Client: The target is the bacterial divalent-cation tolerance protein CutA: MSEHYVLFITTGSKEEADKISRGLVEDKLAFCVNAIPGIQSTYYWEGKIHVDEEFLLIVKTRKDRYDALETWVKINHSYEVPEIIALPIEQGLPAYLSGIDDWVTKKE

The starting nanobody is: EVQLVESGGGQVETGGSLRLSCQASGSPFSDYVMAWFRQRPGKEREFVATINRDGDIPTYGSSVKGRFTISRDNAKSTVYLQMNSLKPEDTAVYYCYADLGLYSSWGQGTQVTVSS

In silico complex, binder last:
């Protein structure tokens, strides 16, 4: 099975997107985070349909870092139930995948 | 629900060591991802370390740079944080955290003070 995950996380503001993106990389929970502004989110919550502008974070890490990453995001995200979903990376450039491994498993 | 009790905090000189423990009760300990966070005076809560359910995959925050070691003993329902080469910047309240997906629990915290 795949050793690497791509995750999707949504945030409601640029400030939060920046905080989460930086924190995940600095704490070696992710190798790279792309932040996409200006997404439109349509969702059902508390009996109503909502439409909001949000940020989408695309996060690359190892499968075995998922639990730690999820825990970190739950504590640092403003939403009580943040969107955090993961897909396995089926294939990737070997040098890029090695970069993920090197960063998140670095022991210093 | 799981209940968490930290111990091992105290005052220590720069360069010293402390070992924190977090005793869990109330639910199967082996089902939880366990973590340590800390809150320094006037700062936001900071990630310190996590350990997976089996105890074989630790992760660490950048600020502890190989000085801290997290481990767990599932038979004793205990997670540990060994803190070596302590610096004044490590002064904080250290919190144990248990994560079971939809449920989570915090300990009450234990104070660590590192003097110059």
């Amino acid at each position: 099975m795949s050793e690497h995950y791509v995750l999707f996380i949504t945030t409601g503001s640029k400030e939060e997107a920046d905080k989460i993106s930086r924190g995940l990389v600095e704490d070696k929970l992710a190798f790279c985070v792309n932040a996409i502004p200006g997404i439109q989110s349509t969702y059902y919550w508390e009996g109503k349909i909502h439409v909001d502008e949000e940020f989408l974070l695309i996060v690359k890490t190892r499968k075995d870092r998922y639990d730690a990453l999820e825990t970190w995001v739950k504590i640092n995200h403003s939403y009580e139930v943040p969107e955090i979903i993961a897909l396995p990376i089926e294939q990737g450039l070997p040098a890029y995948l090695s970069g993920i491994d090197d960063w998140v498993t670095k022991k210093e | 629900e799981v209940q968490l009790v930290e111990s091992g905090g105290g005052q220590v000189e720069t360069g010293g060591s402390l070992r924190l423990s977090c005793q869990a009760s109330g639910s199967p300990f082996s089902d939880y991802v366990m973590a340590w966070f800390r809150q320094r005076p006037g700062k936001e809560r900071e990630f310190v370390a996590t350990i997976n359910r089996d105890g074989d995959i630790p992760t660490y925050g950048s600020s502890v740079k190989g000085r801290f070691t997290i481990s767990r003993d599932n038979a004793k329902s205990t997670v540990y944080l060994q803190m070596n080469s302590l610096k004044p910047e490590d002064t904080a309240v250290y919190y144990c955290y248990a994560d079971l997906g939809l449920y989570s629990s915090w300990g009450q915290g234990t104070q660590v003070t590192v003097s110059s």

Consultant: Every structure and binding outcome here is a computed prediction, not a measurement.

Client: The first mutant is R to L at position 53, numbering sequentially along each chain. This CDR2 arginine forms a salt bridge with target D67. Predicted binding: up, down or flat?

Consultant: Down. The model finds no reliable pose for the mutant. Leucine cannot pair with a carboxylate, so losing the salt bridge is the likely cause. R53 stays.

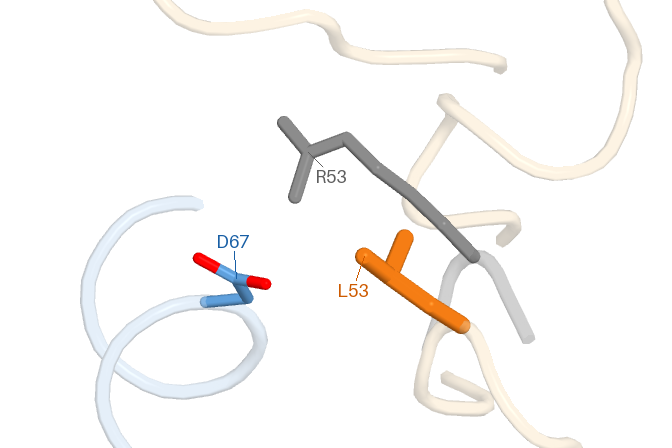
R to L at position 53 near target D67, with the old side chain gray, the new one orange and target residues blue. Dashes in these pictures mark polar contacts in a single prediction; a bond that most other predictions lack is treated as absent in the text.

Client: G101, in CDR3, hydrogen-bonds through its backbone to target K74. If the running best acquires G to P at position 101, which way would predicted binding move?

Consultant: Downward, most likely, and the complex becomes uncertain. Glycine allows backbone shapes that other residues resist, and proline's ring may keep the loop from reaching K74.

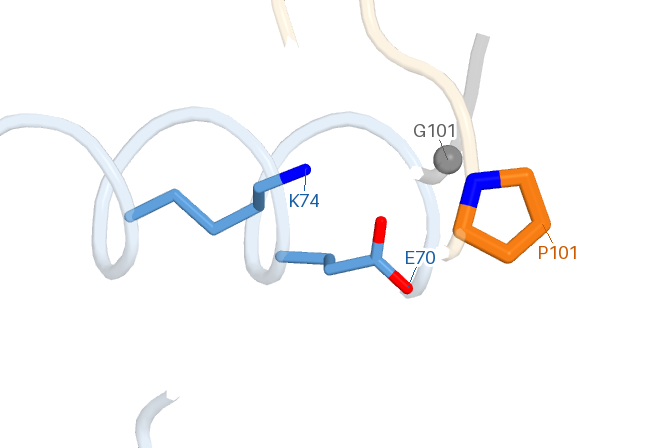
G to P at position 101, with target E70 and K74.

Client: P58, in CDR2, has no consistent contact with the target. Tell me what P to A at position 58 does to predicted affinity.

Consultant: It lowers it, leaving no trustworthy pose. No lost contact explains this, though proline's rigidity may help hold its neighbors in place.

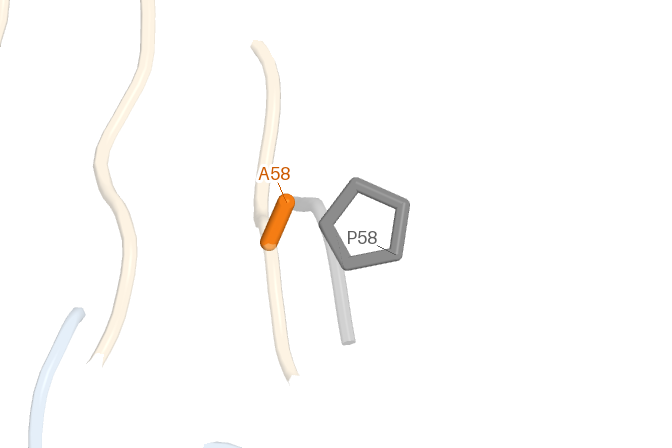
P to A at position 58, with no target residue near enough to draw.

Client: Next door, the binder's I57 rests against target D64. Does I to Q at position 57 improve predicted binding?

Consultant: No, it is expected to bind worse, and the model cannot place it with confidence. A compact, nonpolar side chain may suit this spot better than a flexible, polar one, even beside an aspartate.

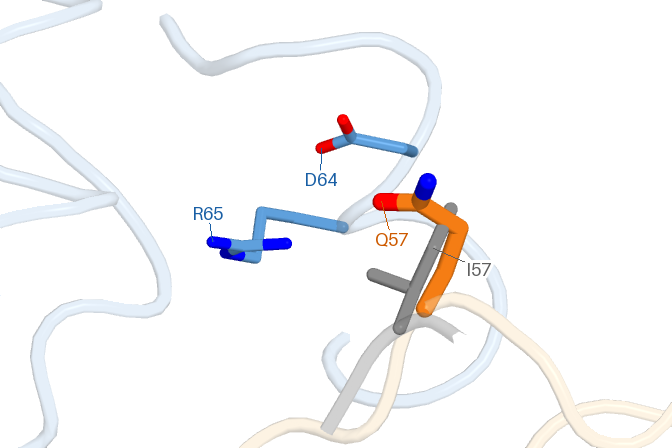
I to Q at position 57, with target D64 and R65.

Client: V33, in CDR1, lies against target D67. After V to R at position 33, is predicted binding up, down or flat?

Consultant: Down, again without a dependable pose. Arginine beside an aspartate sounds attractive, but the binder's R53 already pairs with D67. A second long cation may crowd the site and repel the first.

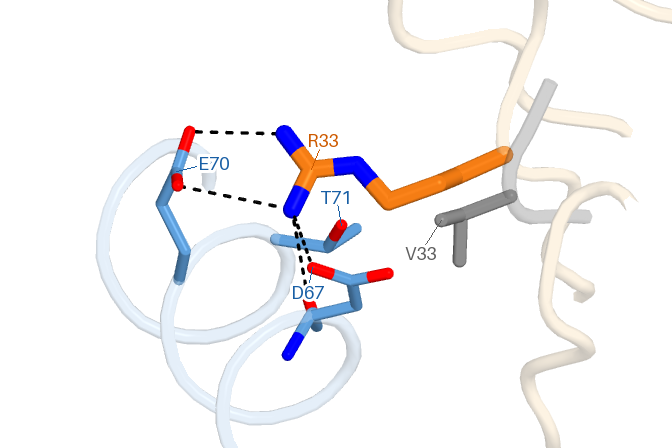
V to R at position 33, with target D67, E70 and T71.

Client: T59, in CDR2, touches target A68. Suppose the running best takes T to H at position 59. Where would predicted binding go?

Consultant: Sharply upward. Histidine keeps the A68 contact, packs against target K28 and L29, and hydrogen-bonds to target R65 and the backbone of D27 and K28. Elsewhere, binder T50 gains contact with target T71, while binder I57 eases off D64.

The ring offers both a flat packing surface and nitrogens for hydrogen bonding, which probably lets it bridge two stretches of the target that threonine cannot span. This mutant becomes the running best.

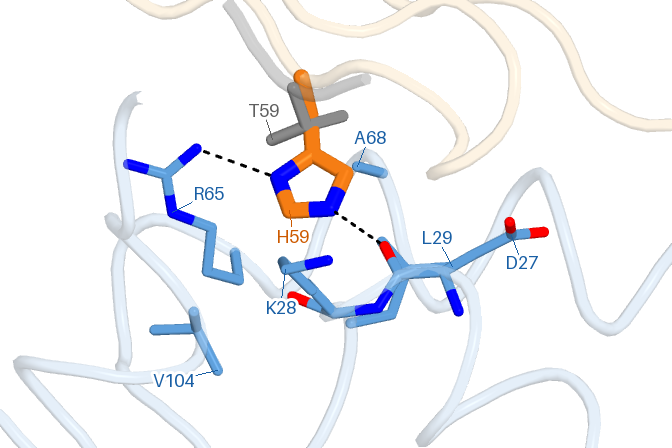
T to H at position 59, with target D27, K28, L29, R65, A68 and V104.

Client: D99, in CDR3, hydrogen-bonds to target T71, packs and forms a salt bridge with K74, and sits near the like-charged E70. What does D to N at position 99 do to predicted affinity?

Consultant: It raises it greatly. Asparagine gives up the salt bridge but hydrogen-bonds to E70, T71 and K74, and still packs against K74. The neutral amide is nearly the same size and can donate hydrogen bonds, so it likely turns repulsion from E70 into attraction. The running best now carries H59 and N99.

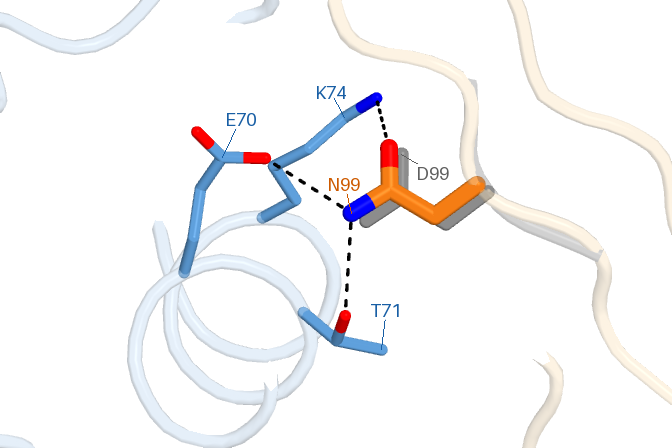
D to N at position 99, with target E70, T71 and K74.

Client: S104, in CDR3, only grazes target K74. Is S to I at position 104 predicted to bind better?

Consultant: No, much worse, and no convincing pose emerges. Such a faint contact hardly explains the loss. A branched, hydrophobic side chain may disturb the loop or sit badly by the lysine's charge.

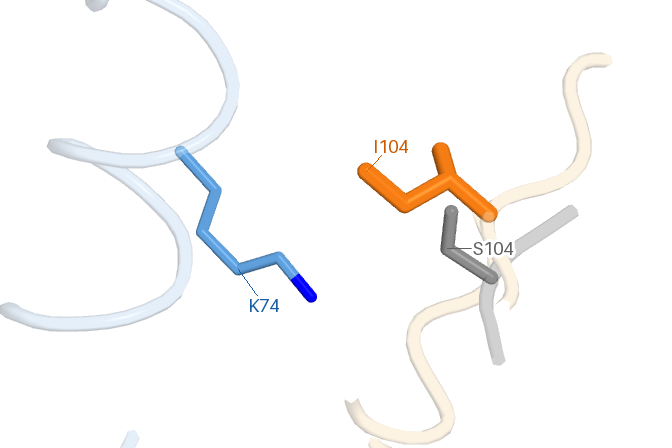
S to I at position 104, with target K74.

Client: Back to the binder's G101 and its backbone bond to target K74. With G to H at position 101, is predicted binding up, down or flat?

Consultant: Down. The backbone bond survives, histidine adds a hydrogen bond to target E70, and binder L102 meets target V81. However, binder F47 loses its packing on target D27, and H59 its packing on target R65. As with proline, replacing glycine may reshape the loop, here apparently at a cost to distant contacts.

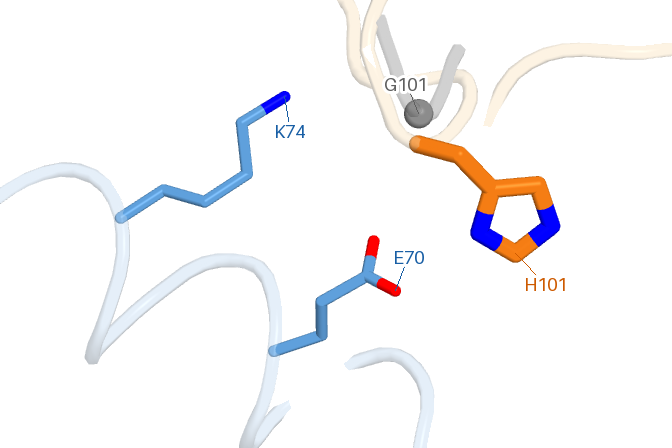
G to H at position 101, with target E70 and K74.

Client: Y103, in CDR3, just brushes target K74. If the running best had Y to S at position 103, which way would predicted binding move?

Consultant: Probably nowhere. Serine is just as marginal to K74, which suggests the ring contributes little to the interface. The running best keeps its tyrosine.

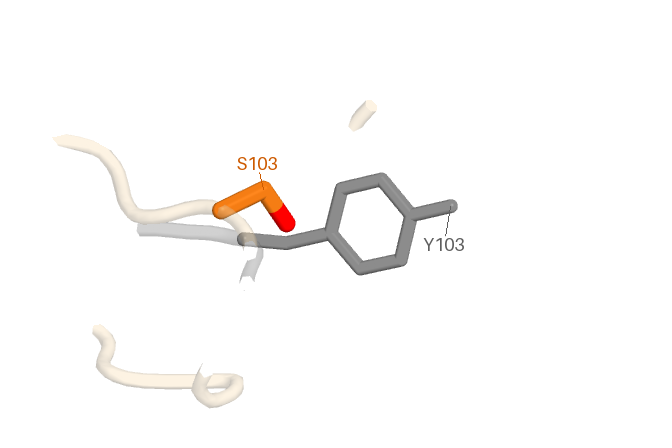
Y to S at position 103, with no target residue within drawing range.

Client: T50, in CDR2, sits against target A68 and T71. Tell me the predicted effect on affinity of T to Y at position 50.

Consultant: It lowers it steeply, and the pose is no longer reliable. Threonine lies close to the target helix, where there is probably no room for a large ring.

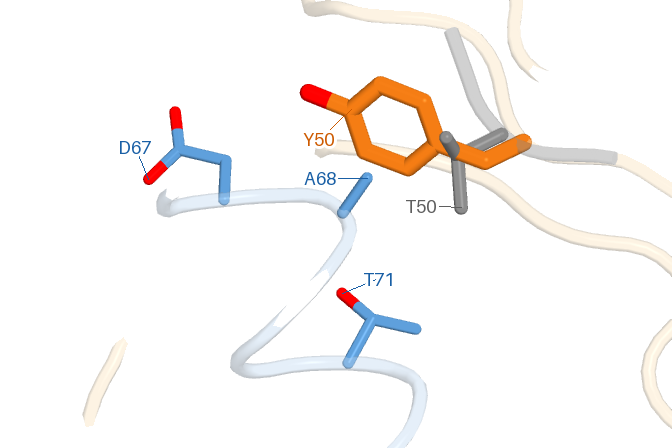
T to Y at position 50, with target D67, A68 and T71.

Client: The binder's Y97, at the base of CDR3, packs against target T71 and I75. Does Y to L at position 97 help predicted binding?

Consultant: No, it weakens it. Leucine keeps I75 but loses T71, and a new hydrogen bond from binder S104 to target K74 does not make up the difference. The smaller side chain seems to cover too little of the helix.

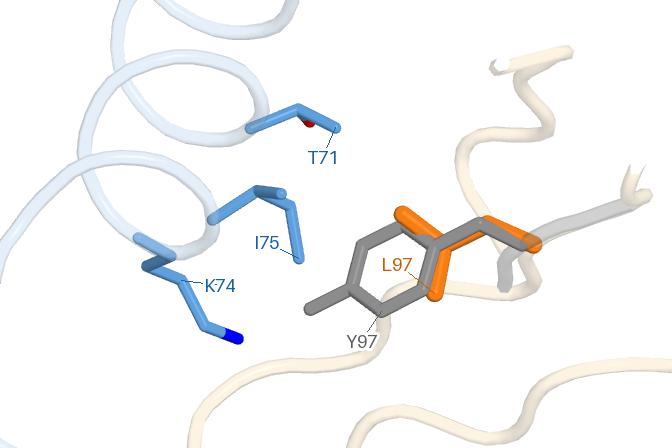
Y to L at position 97, with target T71, K74 and I75.

Client: Again the binder's S104, at the fringe of target K74. After S to D at position 104, is predicted binding up, down or flat?

Consultant: Flat. Aspartate remains peripheral and forms no salt bridge with K74, while binder F47 loses its packing on target D27. Set beside isoleucine, this suggests the position tolerates small polar residues without gaining from a negative charge. Serine stays.

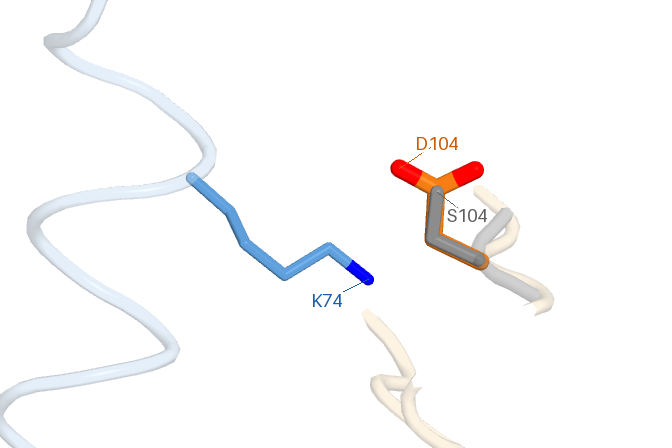
S to D at position 104, with target K74.

Client: Take the binder's Y97 once more, resting on target T71 and I75. Which way would Y to F at position 97 move predicted binding?

Consultant: Most likely it stays level. Phenylalanine preserves both contacts, so the ring appears to do the work and the hydroxyl seems dispensable. The running best is unchanged.

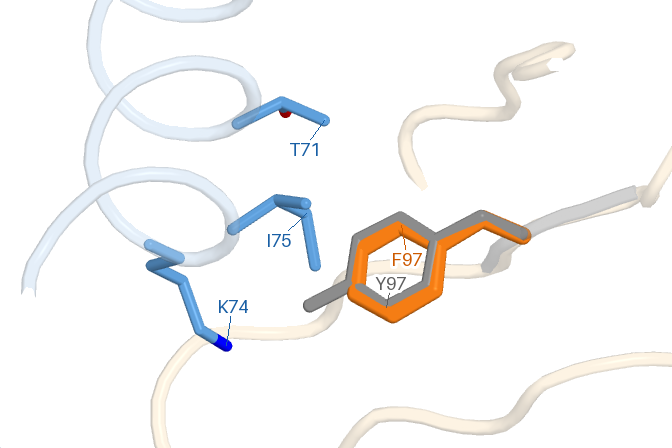
Y to F at position 97, with target T71, K74 and I75.

Client: And what does Y to V at position 97, replacing that same ring on T71 and I75, do to predicted affinity?

Consultant: It lowers it a great deal. Like leucine, valine touches I75 and misses T71, but it is shorter still and probably leaves a larger gap. Hydrophobicity alone appears insufficient without the reach of a ring.

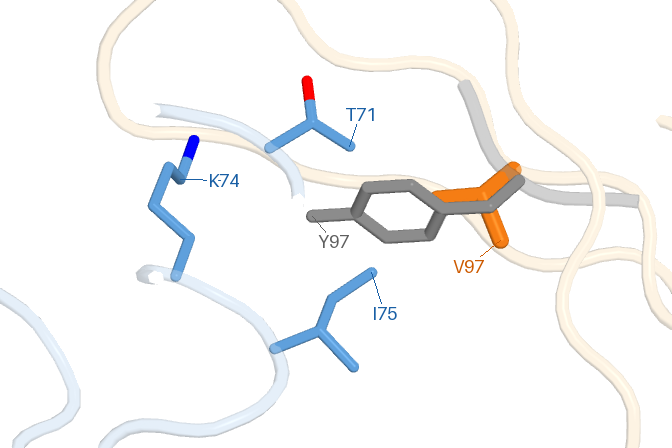
Y to V at position 97, with target T71, K74 and I75.

Client: In the running best, I57 only skims target D64 and R65. Does I to R at position 57 make for better predicted binding?

Consultant: No, far worse. Arginine packs against D64 without forming a salt bridge, and binder P58 loses a backbone hydrogen bond it has been making to target R65. As with glutamine, a long polar side chain may unsettle this part of CDR2, and a positive charge near R65 could add to the cost.

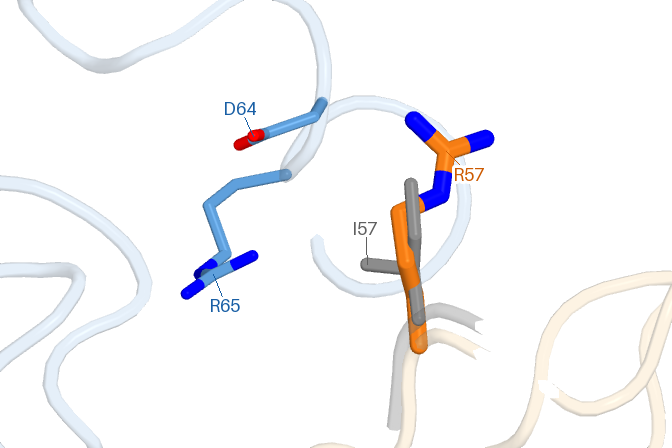
I to R at position 57, with target D64 and R65.

Client: Which design is best overall?

Consultant: The one with two substitutions, T to H at position 59 and D to N at position 99. It is predicted to bind far better than the start, with a confidently modelled interface. Its sequence is: EVQLVESGGGQVETGGSLRLSCQASGSPFSDYVMAWFRQRPGKEREFVATINRDGDIPHYGSSVKGRFTISRDNAKSTVYLQMNSLKPEDTAVYYCYANLGLYSSWGQGTQVTVSS

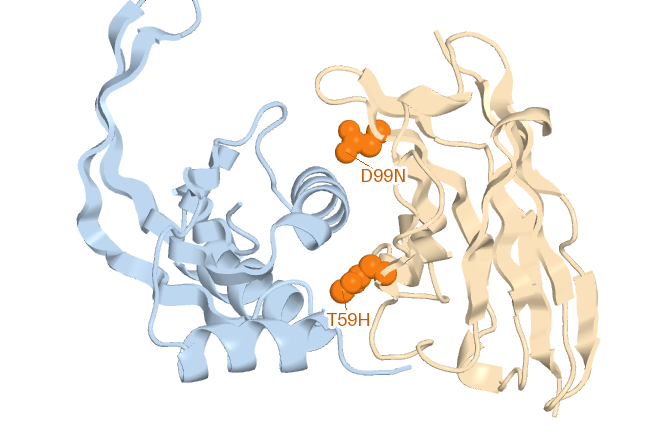
The whole final complex, with the target pale blue, the binder pale orange and the side chains that differ from the start as orange spheres.

Client: So what does this target want from a binder?

Consultant: The predictions favor close, well-fitted coverage of the target's helical stretch from D64 to I75, extended to D27, K28 and L29. On the binder, that means histidine at 59 to bridge those regions, and neutral asparagine at 99 to bond with target E70, T71 and K74. They also favor arginine at 53 for target D67, and an aromatic ring at 97, tyrosine or phenylalanine, across target T71 and I75.

The binder's framework contributes in the model too, though no mutant probes it. F37 and W106 pack on target I75, F47 on target W72 and D27, and E44 pairs with target K19. Binder S62 bonds to target E26 and D27, and binder K65 meets the target's tail.

Elsewhere on the binder, the predictions favor keeping V33 and T50 compact, I57 nonpolar, P58 rigid and G101 flexible, while 103 accepts serine and 104 aspartate. They argue against acid at 99, bulk at 50, smaller aliphatic residues at 97, isoleucine at 104, and adding arginine at 33 or 57 merely because a target aspartate is nearby.